# Varying a nanobody against a DUF4176 domain

An isoleucine in a loop offers the starting nanobody a hydrophobic foothold on its target, a DUF4176 domain-containing protein from the Terrabacteria group. All structures and changes in binding described here come from computation, not experiment.

Target sequence: MYKNLLPIGSVVLLKGGKQRVMITGRVLTRAGDPIVYDYAGCRFPQGIGADNTLFFNRDLVDRVFFLGLQDEEELAYEKYLAGIDHVEMKDGRLVPVMINK

Starting nanobody: QVQLVESGGGLVQAGGSLRLSCAASGFSIEFLEPHWYRQAPGKEREWVAAILGDKSRTHYADSVKGRFTISRDNAKNTVYLQMNSLKPEDTAVYYCNVINQAGLTGSTNYWGQGTQVTVSS

Predicted starting complex, target first:
């Protein structure tokens, strides 16, 4: 269930942290484990750097400082994500399993 | 000084139980997301379990579901792996892994030195 995920470009603070994070990806895995995370992000304002990608779920978001762009394309993608029941790994690729029929 | 130290490994008969501990020092594990991995000789490192988020949601590899339980005690700054119904194929060095995502200088990926678990038939 990936309803109401923050758009990419949103800037947040994580629980227990002092470094703000910009969301750069959604519904993805990191190397080394099969867990599907809600978000990937980078440090704000520093940006993406080598070995600096953060992976976290929505329950670690403490505060939202900036909401990313929500144009027609983003809203369509949010609707697509909201239709996902869960995600499986097949042949090295994430494959969404849609809410039902 | 930042450290993760695993303990609780040993030799145990098939069907037995062990409880592994991973004690963190130099940083707090609260709101961090600990993982356990294991590596048998001659094999690639295998992910075993994770405890994520402030609600402590747990995830397990299929090979250990129902037999292993990950937990943590934030007051003791310690992560646990309770291993029940052990099988010879669980024999491995078990490693604790924590990524500190809250640091000012970027994420830091901490590994313990490992603790040996040997399950005899």
């Amino acid at each position: 269930m990936y309803k109401n995920l923050l758009p990419i470009g949103s800037v947040v603070l994580l629980k227990g942290g002092k470094q703000r994070v910009m969301i750069t990806g959604r519904v993805l895995t990191r190397a080394g484990d099969p867990i599907v995370y809600d978000y990937a992000g980078c440090r704000f304002p520093q940006g993406i750097g080598a070995d600096n990608t953060l992976f976290f779920n929505r329950d670690l978001v403490d505060r939202v400082f900036f909401l990313g762009l929500q144009d027609e394309e983003e809203l369509a993608y949010e609707k697509y994500l909201a239709g996902i029941d869960h995600v499986e790994m097949k042949d090295g690729r994430l494959v969404p399993v849609m809410i039902n029929k | 000084q930042v450290q993760l130290v695993e303990s609780g490994g040993g030799l145990v008969q098939a069907g037995g139980s062990l409880r592994l501990s991973c004690a963190a020092s130099g940083f707090s594990i609260e709101f961090l997301e600990p993982h356990w991995y294991r590596q048998a000789p001659g094999k690639e490192r295998e992910w075993v379990a994770a405890i994520l988020g402030d609600k402590s949601r747990t995830h397990y590899a299929d090979s250990v579901k129902g037999r292993f339980t990950i937990s943590r005690d934030n007051a003791k700054n310690t992560v646990y792996l309770q291993m029940n119904s052990l099988k010879p194929e669980d024999t491995a060095v078990y490693y604790c892994n924590v990524i500190n995502q809250a640091g000012l200088t970027g994420s830091t990926n901490y590994w313990g030195q490992g603790t040996q678990v040997t399950v005899s038939s």

Numbering runs sequentially along each chain rather than following an antibody scheme. Residues belong to the nanobody unless marked as the target's. Each variant is built on and compared with the incumbent, the best design so far, initially the starting nanobody.

## p.Phe31Ile + p.Asp54Gly + p.Lys55Arg

In CDR1, Phe31 rests against target Lys15 and Gly16. In CDR2, Asp54 forms a salt bridge with target Lys15 but lies near the like-charged target Asp59, while Lys55 has no lasting contact. What follows from replacing all three?

Result: The variant underperforms in silico and cannot be placed reliably. Losing both partners of target Lys15 may be responsible.

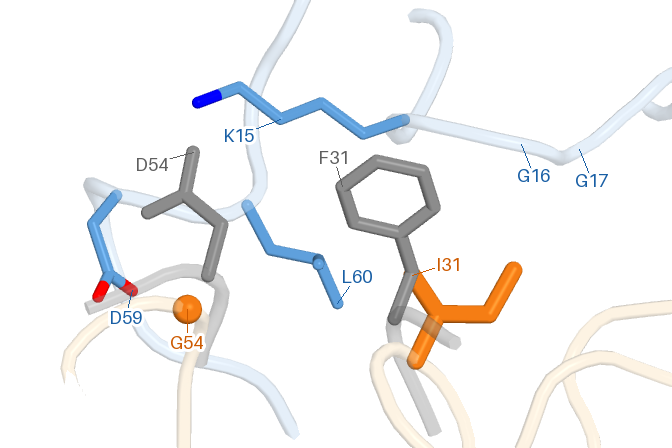
p.Phe31Ile and p.Asp54Gly near target Lys15, Gly16 and Asp59, with old side chains gray, new ones orange and target residues blue. Each close-up shows one of several predicted models, with close polar atoms joined by dashes; a bond that most other predictions lack is treated as absent in the text.

## p.Gly53Leu + p.Lys55Ala + p.Ser107Tyr

Gly53 in CDR2 grazes target Asp59 and Leu60, Ser107 in CDR3 grazes target Arg43 and Asp51, and Lys55 has no steady partner. How does adding bulk at the two light contacts, while trimming the lysine, fare?

Result: The predicted effect is strongly negative. No dependable binding mode emerges, so crowding is only a possible explanation.

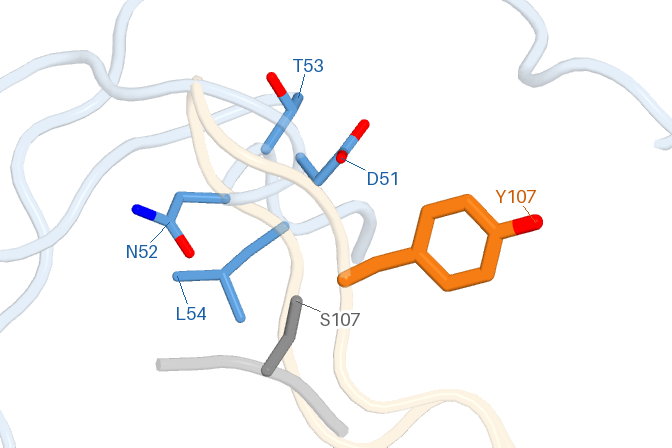
p.Ser107Tyr near target Asp51 and Leu54, overlaid on the earlier pose.

## p.Phe31Leu + p.Asn97Asp + p.Ser107Asp

Phe31 covers target Lys15 and Gly16, while CDR3's Asn97 and Ser107 lightly touch target Arg30 and Arg43, respectively. What do a leucine and acids near those arginines bring?

Result: The variant underperforms badly in silico. Despite the apparent charge match, its position is too uncertain to show any salt bridge.

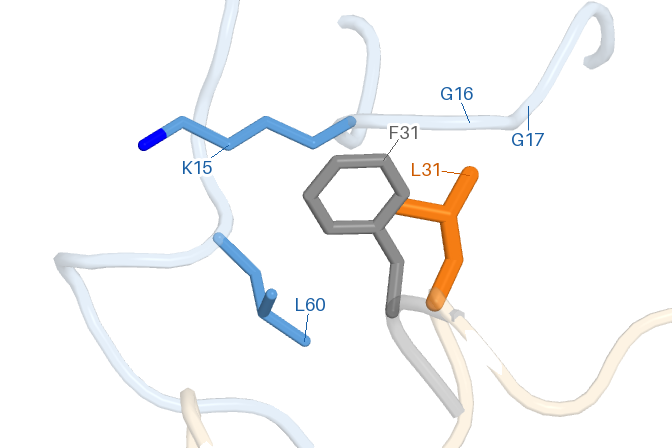
p.Phe31Leu beside target Lys15 and Gly16, overlaid on the earlier pose.

## p.Ala50Glu + p.Gly53Thr

In CDR2, Ala50 brushes target Ile35, and Gly53 brushes target Asp59 and Leu60. How do larger, polar residues fare here?

Result: The pair is computed to be highly unfavorable, with no credible placement. A charge beside a hydrophobic isoleucine could be costly, as could losing glycine's backbone freedom.

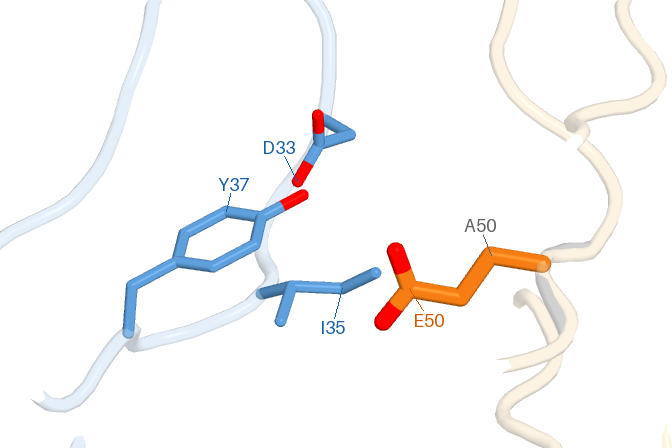
p.Ala50Glu near target Ile35 and Tyr37, overlaid on the earlier pose.

## p.Ala50Ser + p.Leu52Tyr + p.Ala102Leu

Leu52 in CDR2 packs against target Ile35, which Ala50 just reaches. Ala102 in CDR3 skims the target loop from Gly16 to Gln19. What happens when all three grow?

Result: The modelled interaction gets much weaker, and the arrangement becomes uncertain. New hydroxyls may suit target Ile35 poorly, but no replacement is isolated.

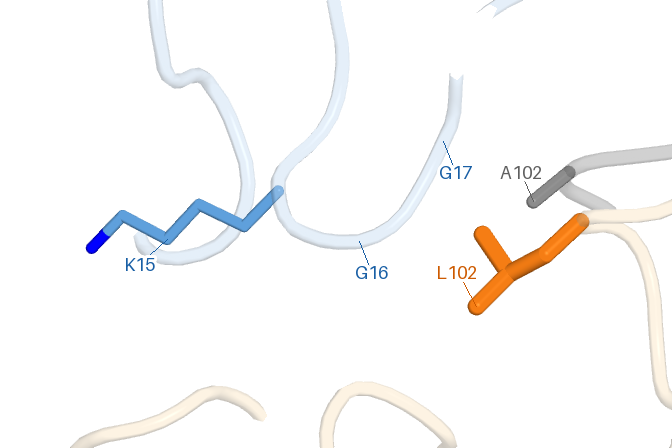
p.Ala102Leu beside target Lys15, Gly16 and Gly17.

## p.Arg57Tyr + p.Ser107Leu

Arg57 in CDR2 makes a salt bridge with target Asp59, and Ser107 lies at the edge of target Arg43 and Asp51. What is the effect of more hydrophobic side chains?

Result: The predicted effect is sharply negative, leaving no trustworthy pose. Tyrosine cannot supply arginine's charge, which may contribute.

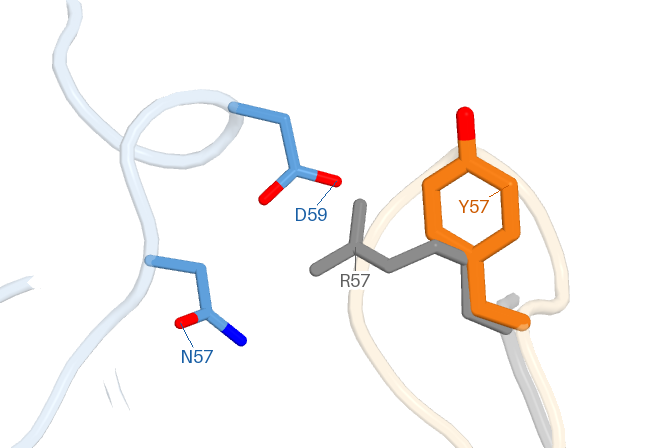
p.Arg57Tyr near target Asn57 and Asp59, overlaid on the earlier pose.

## p.Phe31Tyr + p.Ser56Gly + p.Gly103Gln

Phe31 lies on target Lys15 and Gly16, Ser56 in CDR2 has no regular partner, and Gly103 in CDR3 grazes target Gln19. How does this combination compare?

Result: The predicted effect is roughly neutral. Tyr31 keeps the same packing, probably because the ring is preserved. Gly56 remains unengaged, and the backbone of Gln103 hydrogen-bonds to target Arg43 without net benefit. The incumbent stays.

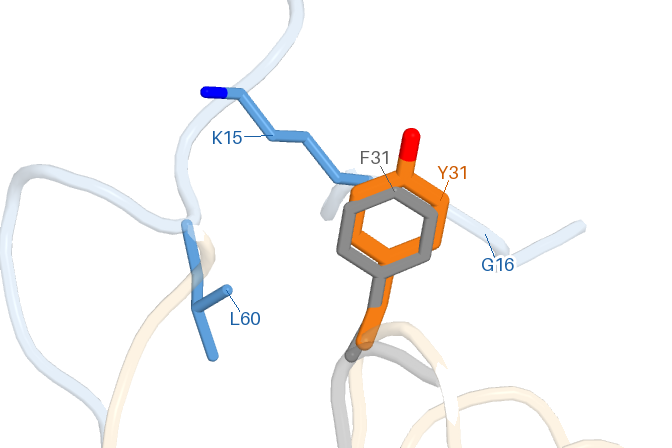
p.Phe31Tyr beside target Lys15, Gly16 and Leu60.

## p.Ala50Gly + p.Asp54Gln

Ala50 makes slight contact with target Ile35, and Asp54 sits between attraction to target Lys15 and repulsion from target Asp59. What comes of removing the methyl group and the charge?

Result: The change is computed to be very unfavorable. With no reliable complex to inspect, the contacts cannot say which replacement matters.

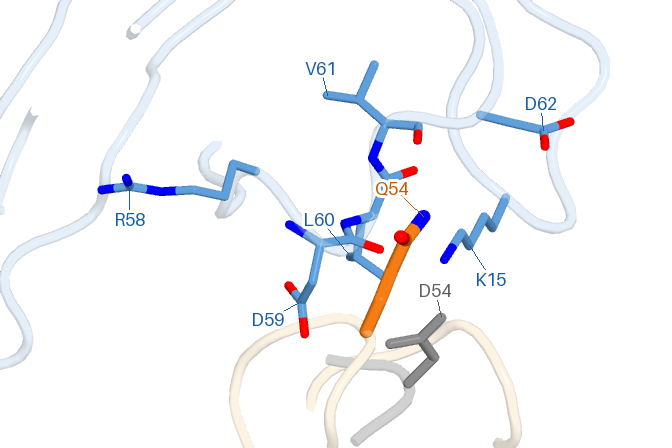
p.Asp54Gln near target Lys15 and Asp59, overlaid on the earlier pose.

## p.Leu52Tyr + p.Gln101Phe

Leu52 leans on target Ile35, and Gln101 in CDR3 hydrogen-bonds to the backbone of target Phe55. How do aromatic rings fare at both positions?

Result: The variant falls far behind in silico, without a convincing pose. Phenylalanine's side chain cannot make that hydrogen bond, and tyrosine may fit poorly against the isoleucine.

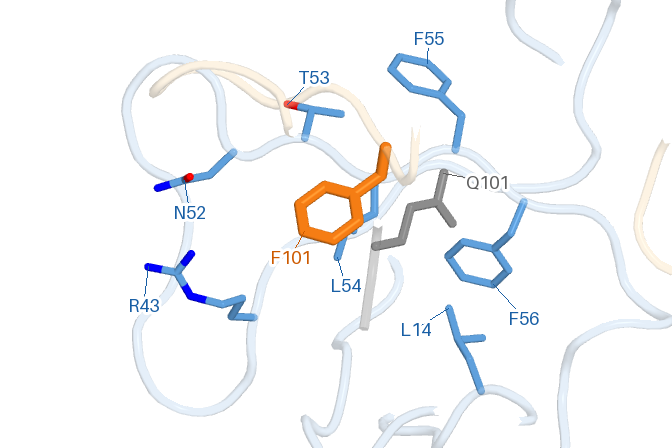
p.Gln101Phe near target Leu54, Phe55 and Phe56, overlaid on the earlier pose.

## p.Gly53Val + p.His59Met

Gly53 only just meets target Asp59 and Leu60, while His59 in CDR2 packs against target Ile35. What does making both hydrophobic do?

Result: The modelled interaction weakens greatly, and its geometry is unresolved. Methionine suits isoleucine in principle, but it lacks histidine's flat shape, and branched valine may strain the loop.

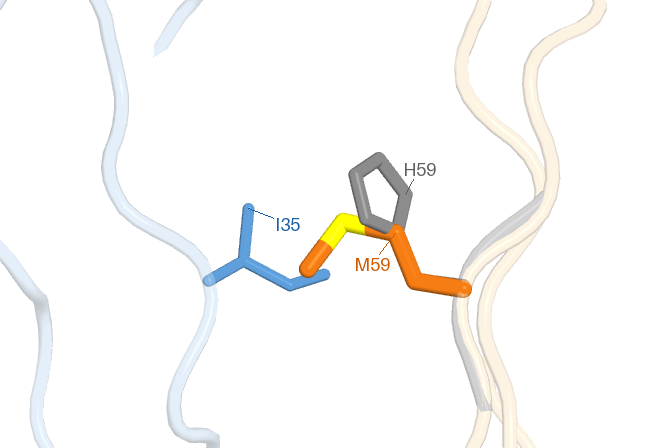
p.His59Met beside target Ile35, overlaid on the earlier pose.

## p.Phe31Asp + p.Ala102Leu

Phe31 packs on target Lys15 and Gly16, and Ala102 skims target Gly16 to Gln19. How does this loop receive an acid and a leucine?

Result: The predicted effect is heavily negative, with no secure placement. Aspartate could pair with lysine but gives up the ring's broad surface. The leucine's share is unknown.

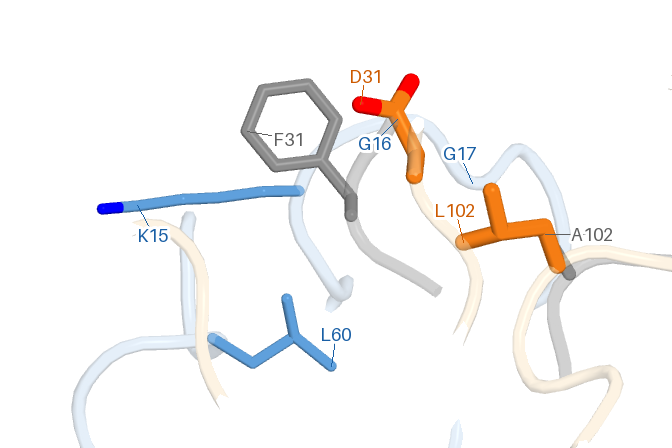
p.Ala102Leu and p.Phe31Asp near target Lys15, Gly16 and Gly17.

## p.His59Leu + p.Ser107Met

His59 rests on target Ile35, and Ser107 brushes target Arg43 and Asp51. What happens with nonpolar side chains at both?

Result: The variant underperforms by a wide margin in silico and finds no settled position. As with p.His59Met, hydrophobicity alone may not substitute for the histidine, though a second replacement again clouds the cause.

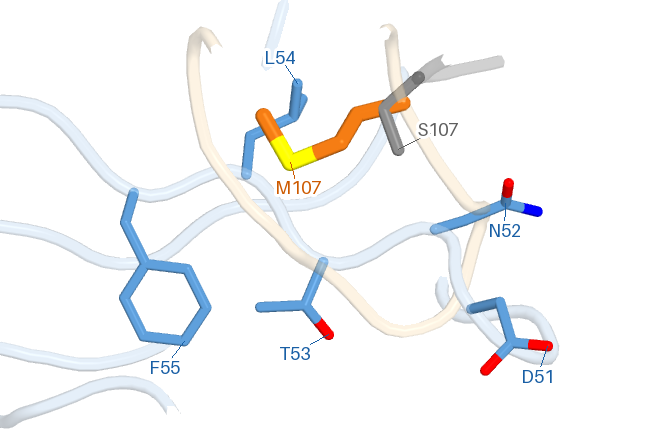
p.Ser107Met near target Asp51, Leu54 and Phe55, overlaid on the earlier pose.

## p.Gly53Ala + p.Asp54His + p.Arg57Leu

Gly53 grazes target Asp59 and Leu60, while Asp54 and Arg57 form salt bridges with target Lys15 and Asp59, respectively. How does this remodelled CDR2 compare?

Result: It is computed to be strongly unfavorable, and no pose can be trusted. Removing both ion pairs while restricting the backbone is a plausible cause.

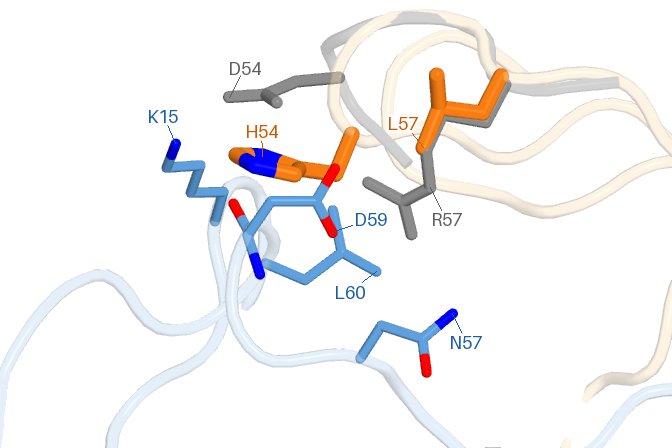
p.Asp54His and p.Arg57Leu near target Lys15 and Asp59, overlaid on the earlier pose.

## p.Phe31Trp + p.His59Leu + p.Ala102Gln

Phe31 meets target Lys15 and Gly16, His59 meets target Ile35, and Ala102 skims target Gly16 to Gln19. What do a larger ring, a leucine and an amide achieve?

Result: The modelled interaction gets far weaker, with the placement in doubt. Tryptophan may be oversized, but p.His59Leu also appeared in an earlier large decline.

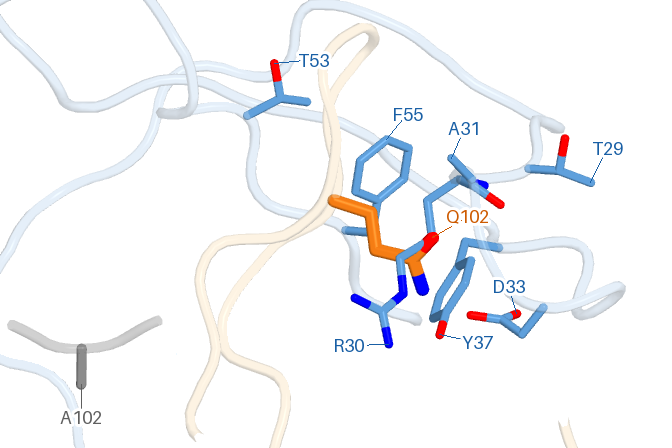
p.Ala102Gln with target Arg30, Tyr37 and Phe55, overlaid on the earlier pose.

## p.Glu33Gln + p.Asp54Ser

Glu33 in CDR1 packs against target Leu60. Asp54 pairs with target Lys15 while sitting close to target Asp59. What follows from neutralizing both acids?

Result: The variant outperforms the incumbent in silico, and both replacements are carried forward. Gln33 keeps its packing and hydrogen-bonds to the backbone of target Phe55. Ser54 loses the salt bridge, but its backbone hydrogen-bonds to target Asp59, and Phe27 now contacts target Gly16.

An amide can donate a hydrogen bond where a carboxylate cannot, and serine removes a charge repulsion. Either could account for the gain.

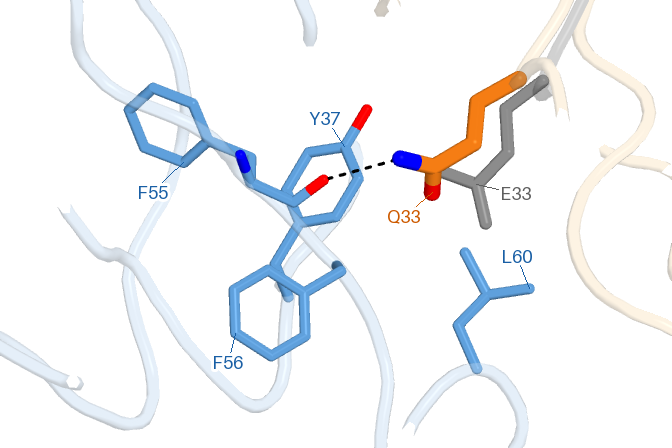
p.Glu33Gln near target Phe55, Phe56 and Leu60.

## p.Ile99Met + p.Gly103Trp

In the new incumbent, CDR3's Ile99 packs against target Arg30 and Tyr37, and the backbone of Gly103 hydrogen-bonds to target Arg43. How do longer or bulkier side chains fare?

Result: The modelled interaction is about unchanged, so neither is kept. Met99 retains the packing and also reaches target Phe55. Trp103 loses the hydrogen bond and merely grazes target Gln19 and Arg43, while Phe27 leaves target Gly16. Gains and losses may cancel.

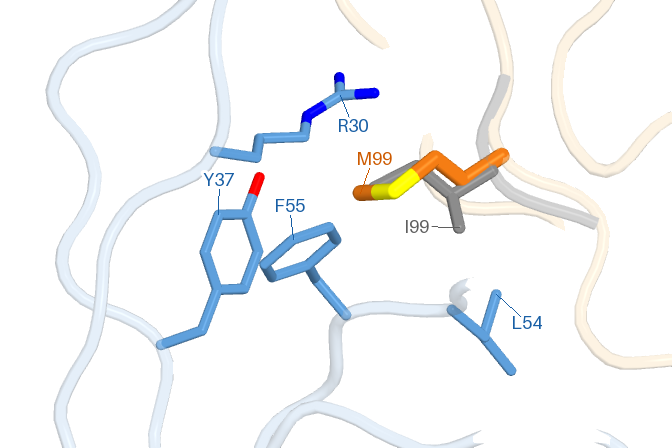
p.Ile99Met among target Arg30, Tyr37 and Phe55.

## p.Ser54Glu + p.Ala102Leu + p.Leu104Asp

The backbone of Ser54 bonds to target Asp59. In CDR3, Ala102 brushes target Gly16 to Lys18, and Leu104 packs on target Gln19. What do two acids and a leucine bring?

Result: The predicted effect is positive, and this variant becomes the incumbent. Glu54 keeps the backbone bond and adds packing and a salt bridge with target Lys15. Leu102 packs against target Leu14, Gly16 and Gly17, and Asp104 hydrogen-bonds to the backbone of target Lys18.

Elsewhere, Phe31 and Gln101 gain contact with target Leu60, and Leu52 with target Tyr37. Phe27 leaves target Gly16, Gln33 leaves target Leu60, and His35 loses a hydrogen bond to target Tyr37.

Glutamate's reach and leucine's fit over the glycines plausibly help, though neither is isolated. p.Ala102Leu also appeared in two much poorer variants, so its value may depend on the surrounding residues.

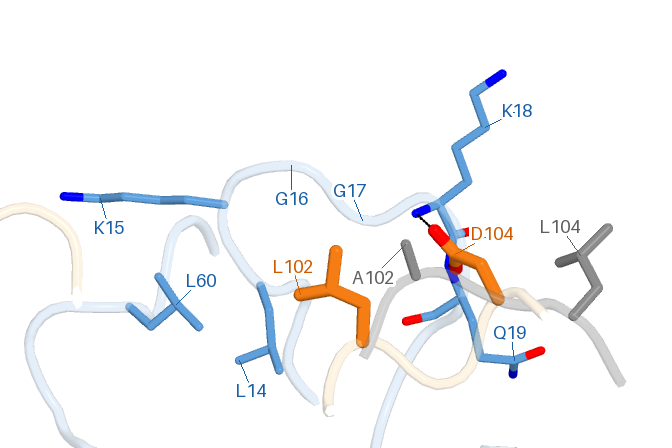
p.Ala102Leu and p.Leu104Asp along the target stretch from Leu14 to Gln19.

## p.Ile99Asp + p.Gly103Ile + p.Asp104Ser

Ile99 packs on target Arg30, Gly103 grazes target Gln19, Arg43 and Leu54, and Asp104 bonds to the backbone of target Lys18. How does this rearrangement of CDR3 chemistry compare?

Result: The variant underperforms severely in silico despite new contacts. Asp99 forms a salt bridge with target Arg30, Ile103 packs on target Gly16 and Gly17, and Leu102 reaches target Leu54. The backbones of Ser104 and Gln101 bond to target Arg43.

However, the bond to target Lys18 disappears, Phe31 and Gln101 leave target Leu60, and Leu52 leaves target Tyr37. The new polar contacts apparently cannot repay the lost packing.

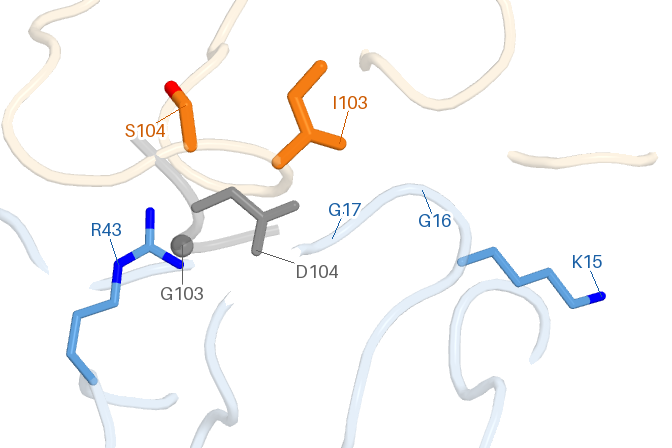
p.Gly103Ile and p.Asp104Ser near target Gly16, Gly17 and Arg43, with the old binder overlaid on the new pose.

## p.Glu54Asp + p.Thr105Asp

Glu54 packs and pairs with target Lys15, and its backbone bonds to target Asp59. Thr105 in CDR3 has no persistent contact. What does aspartate do at each?

Result: The modelled interaction gets weaker, and the incumbent stays. Asp54 keeps the salt bridge but loses the packing and backbone bond, and its charge again lies near target Asp59. Asp105 finds no steady partner.

His35 gains a hydrogen bond to target Tyr37, and the nanobody's Tyr37 and Asn97 bond to target Arg30. Meanwhile, Phe31 and Gln101 lose target Leu60, and Leu52 loses target Tyr37. The shorter acid is the likelier cause, although p.Thr105Asp may contribute.

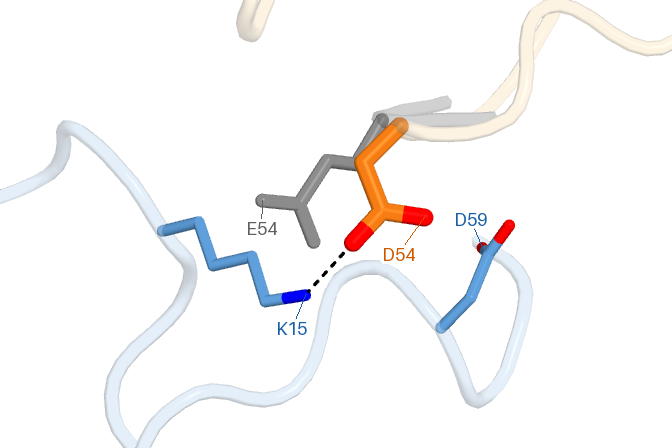
p.Glu54Asp near target Lys15 and Asp59.

## The resulting design

The best design overall carries p.Glu33Gln + p.Asp54Glu + p.Ala102Leu + p.Leu104Asp. It far outperforms the starting nanobody in silico, and its predicted interface is moderately confident.

Final nanobody: QVQLVESGGGLVQAGGSLRLSCAASGFSIEFLQPHWYRQAPGKEREWVAAILGEKSRTHYADSVKGRFTISRDNAKNTVYLQMNSLKPEDTAVYYCNVINQLGDTGSTNYWGQGTQVTVSS

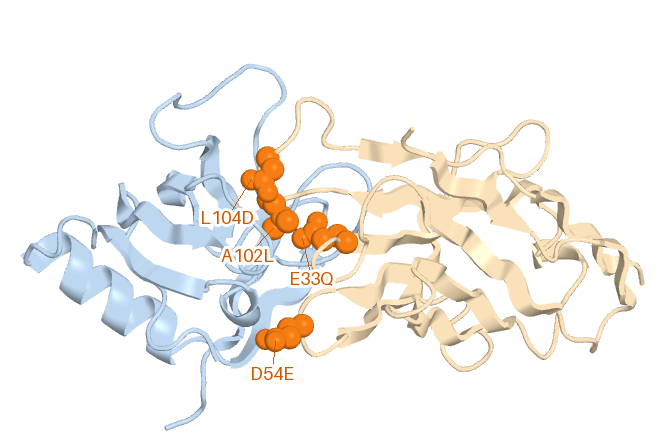
The final complex, with the target pale blue, the nanobody pale orange and side chains that differ from the start as orange spheres.

## What this target wants from a binder

The predictions favor retaining the cover that framework Trp47, Leu52 and His59 give target Ile35. Nearby, His35 packs on target Asp33, and the nanobody's Tyr37 bonds to the backbone of target Gly32. Position 99 appears to suit a hydrophobic side chain, isoleucine or methionine, against target Arg30.

Along target Leu14 to Lys18, they favor phenylalanine or tyrosine at 31, leucine at 102 and a hydrogen-bond acceptor such as aspartate at 104. At 54, glutamate appears to reach target Lys15 without aspartate's repulsion from target Asp59. Glutamines at 33 and 101 serve target Phe55, the first bonding to its backbone and the second packing against it and target Leu60.

The predictions discourage replacing Ala50, Leu52, Gly53, His59 or Ser107, although these changes appear only in combinations. They also weigh against trading established packing for a salt bridge, even where the charges look well matched.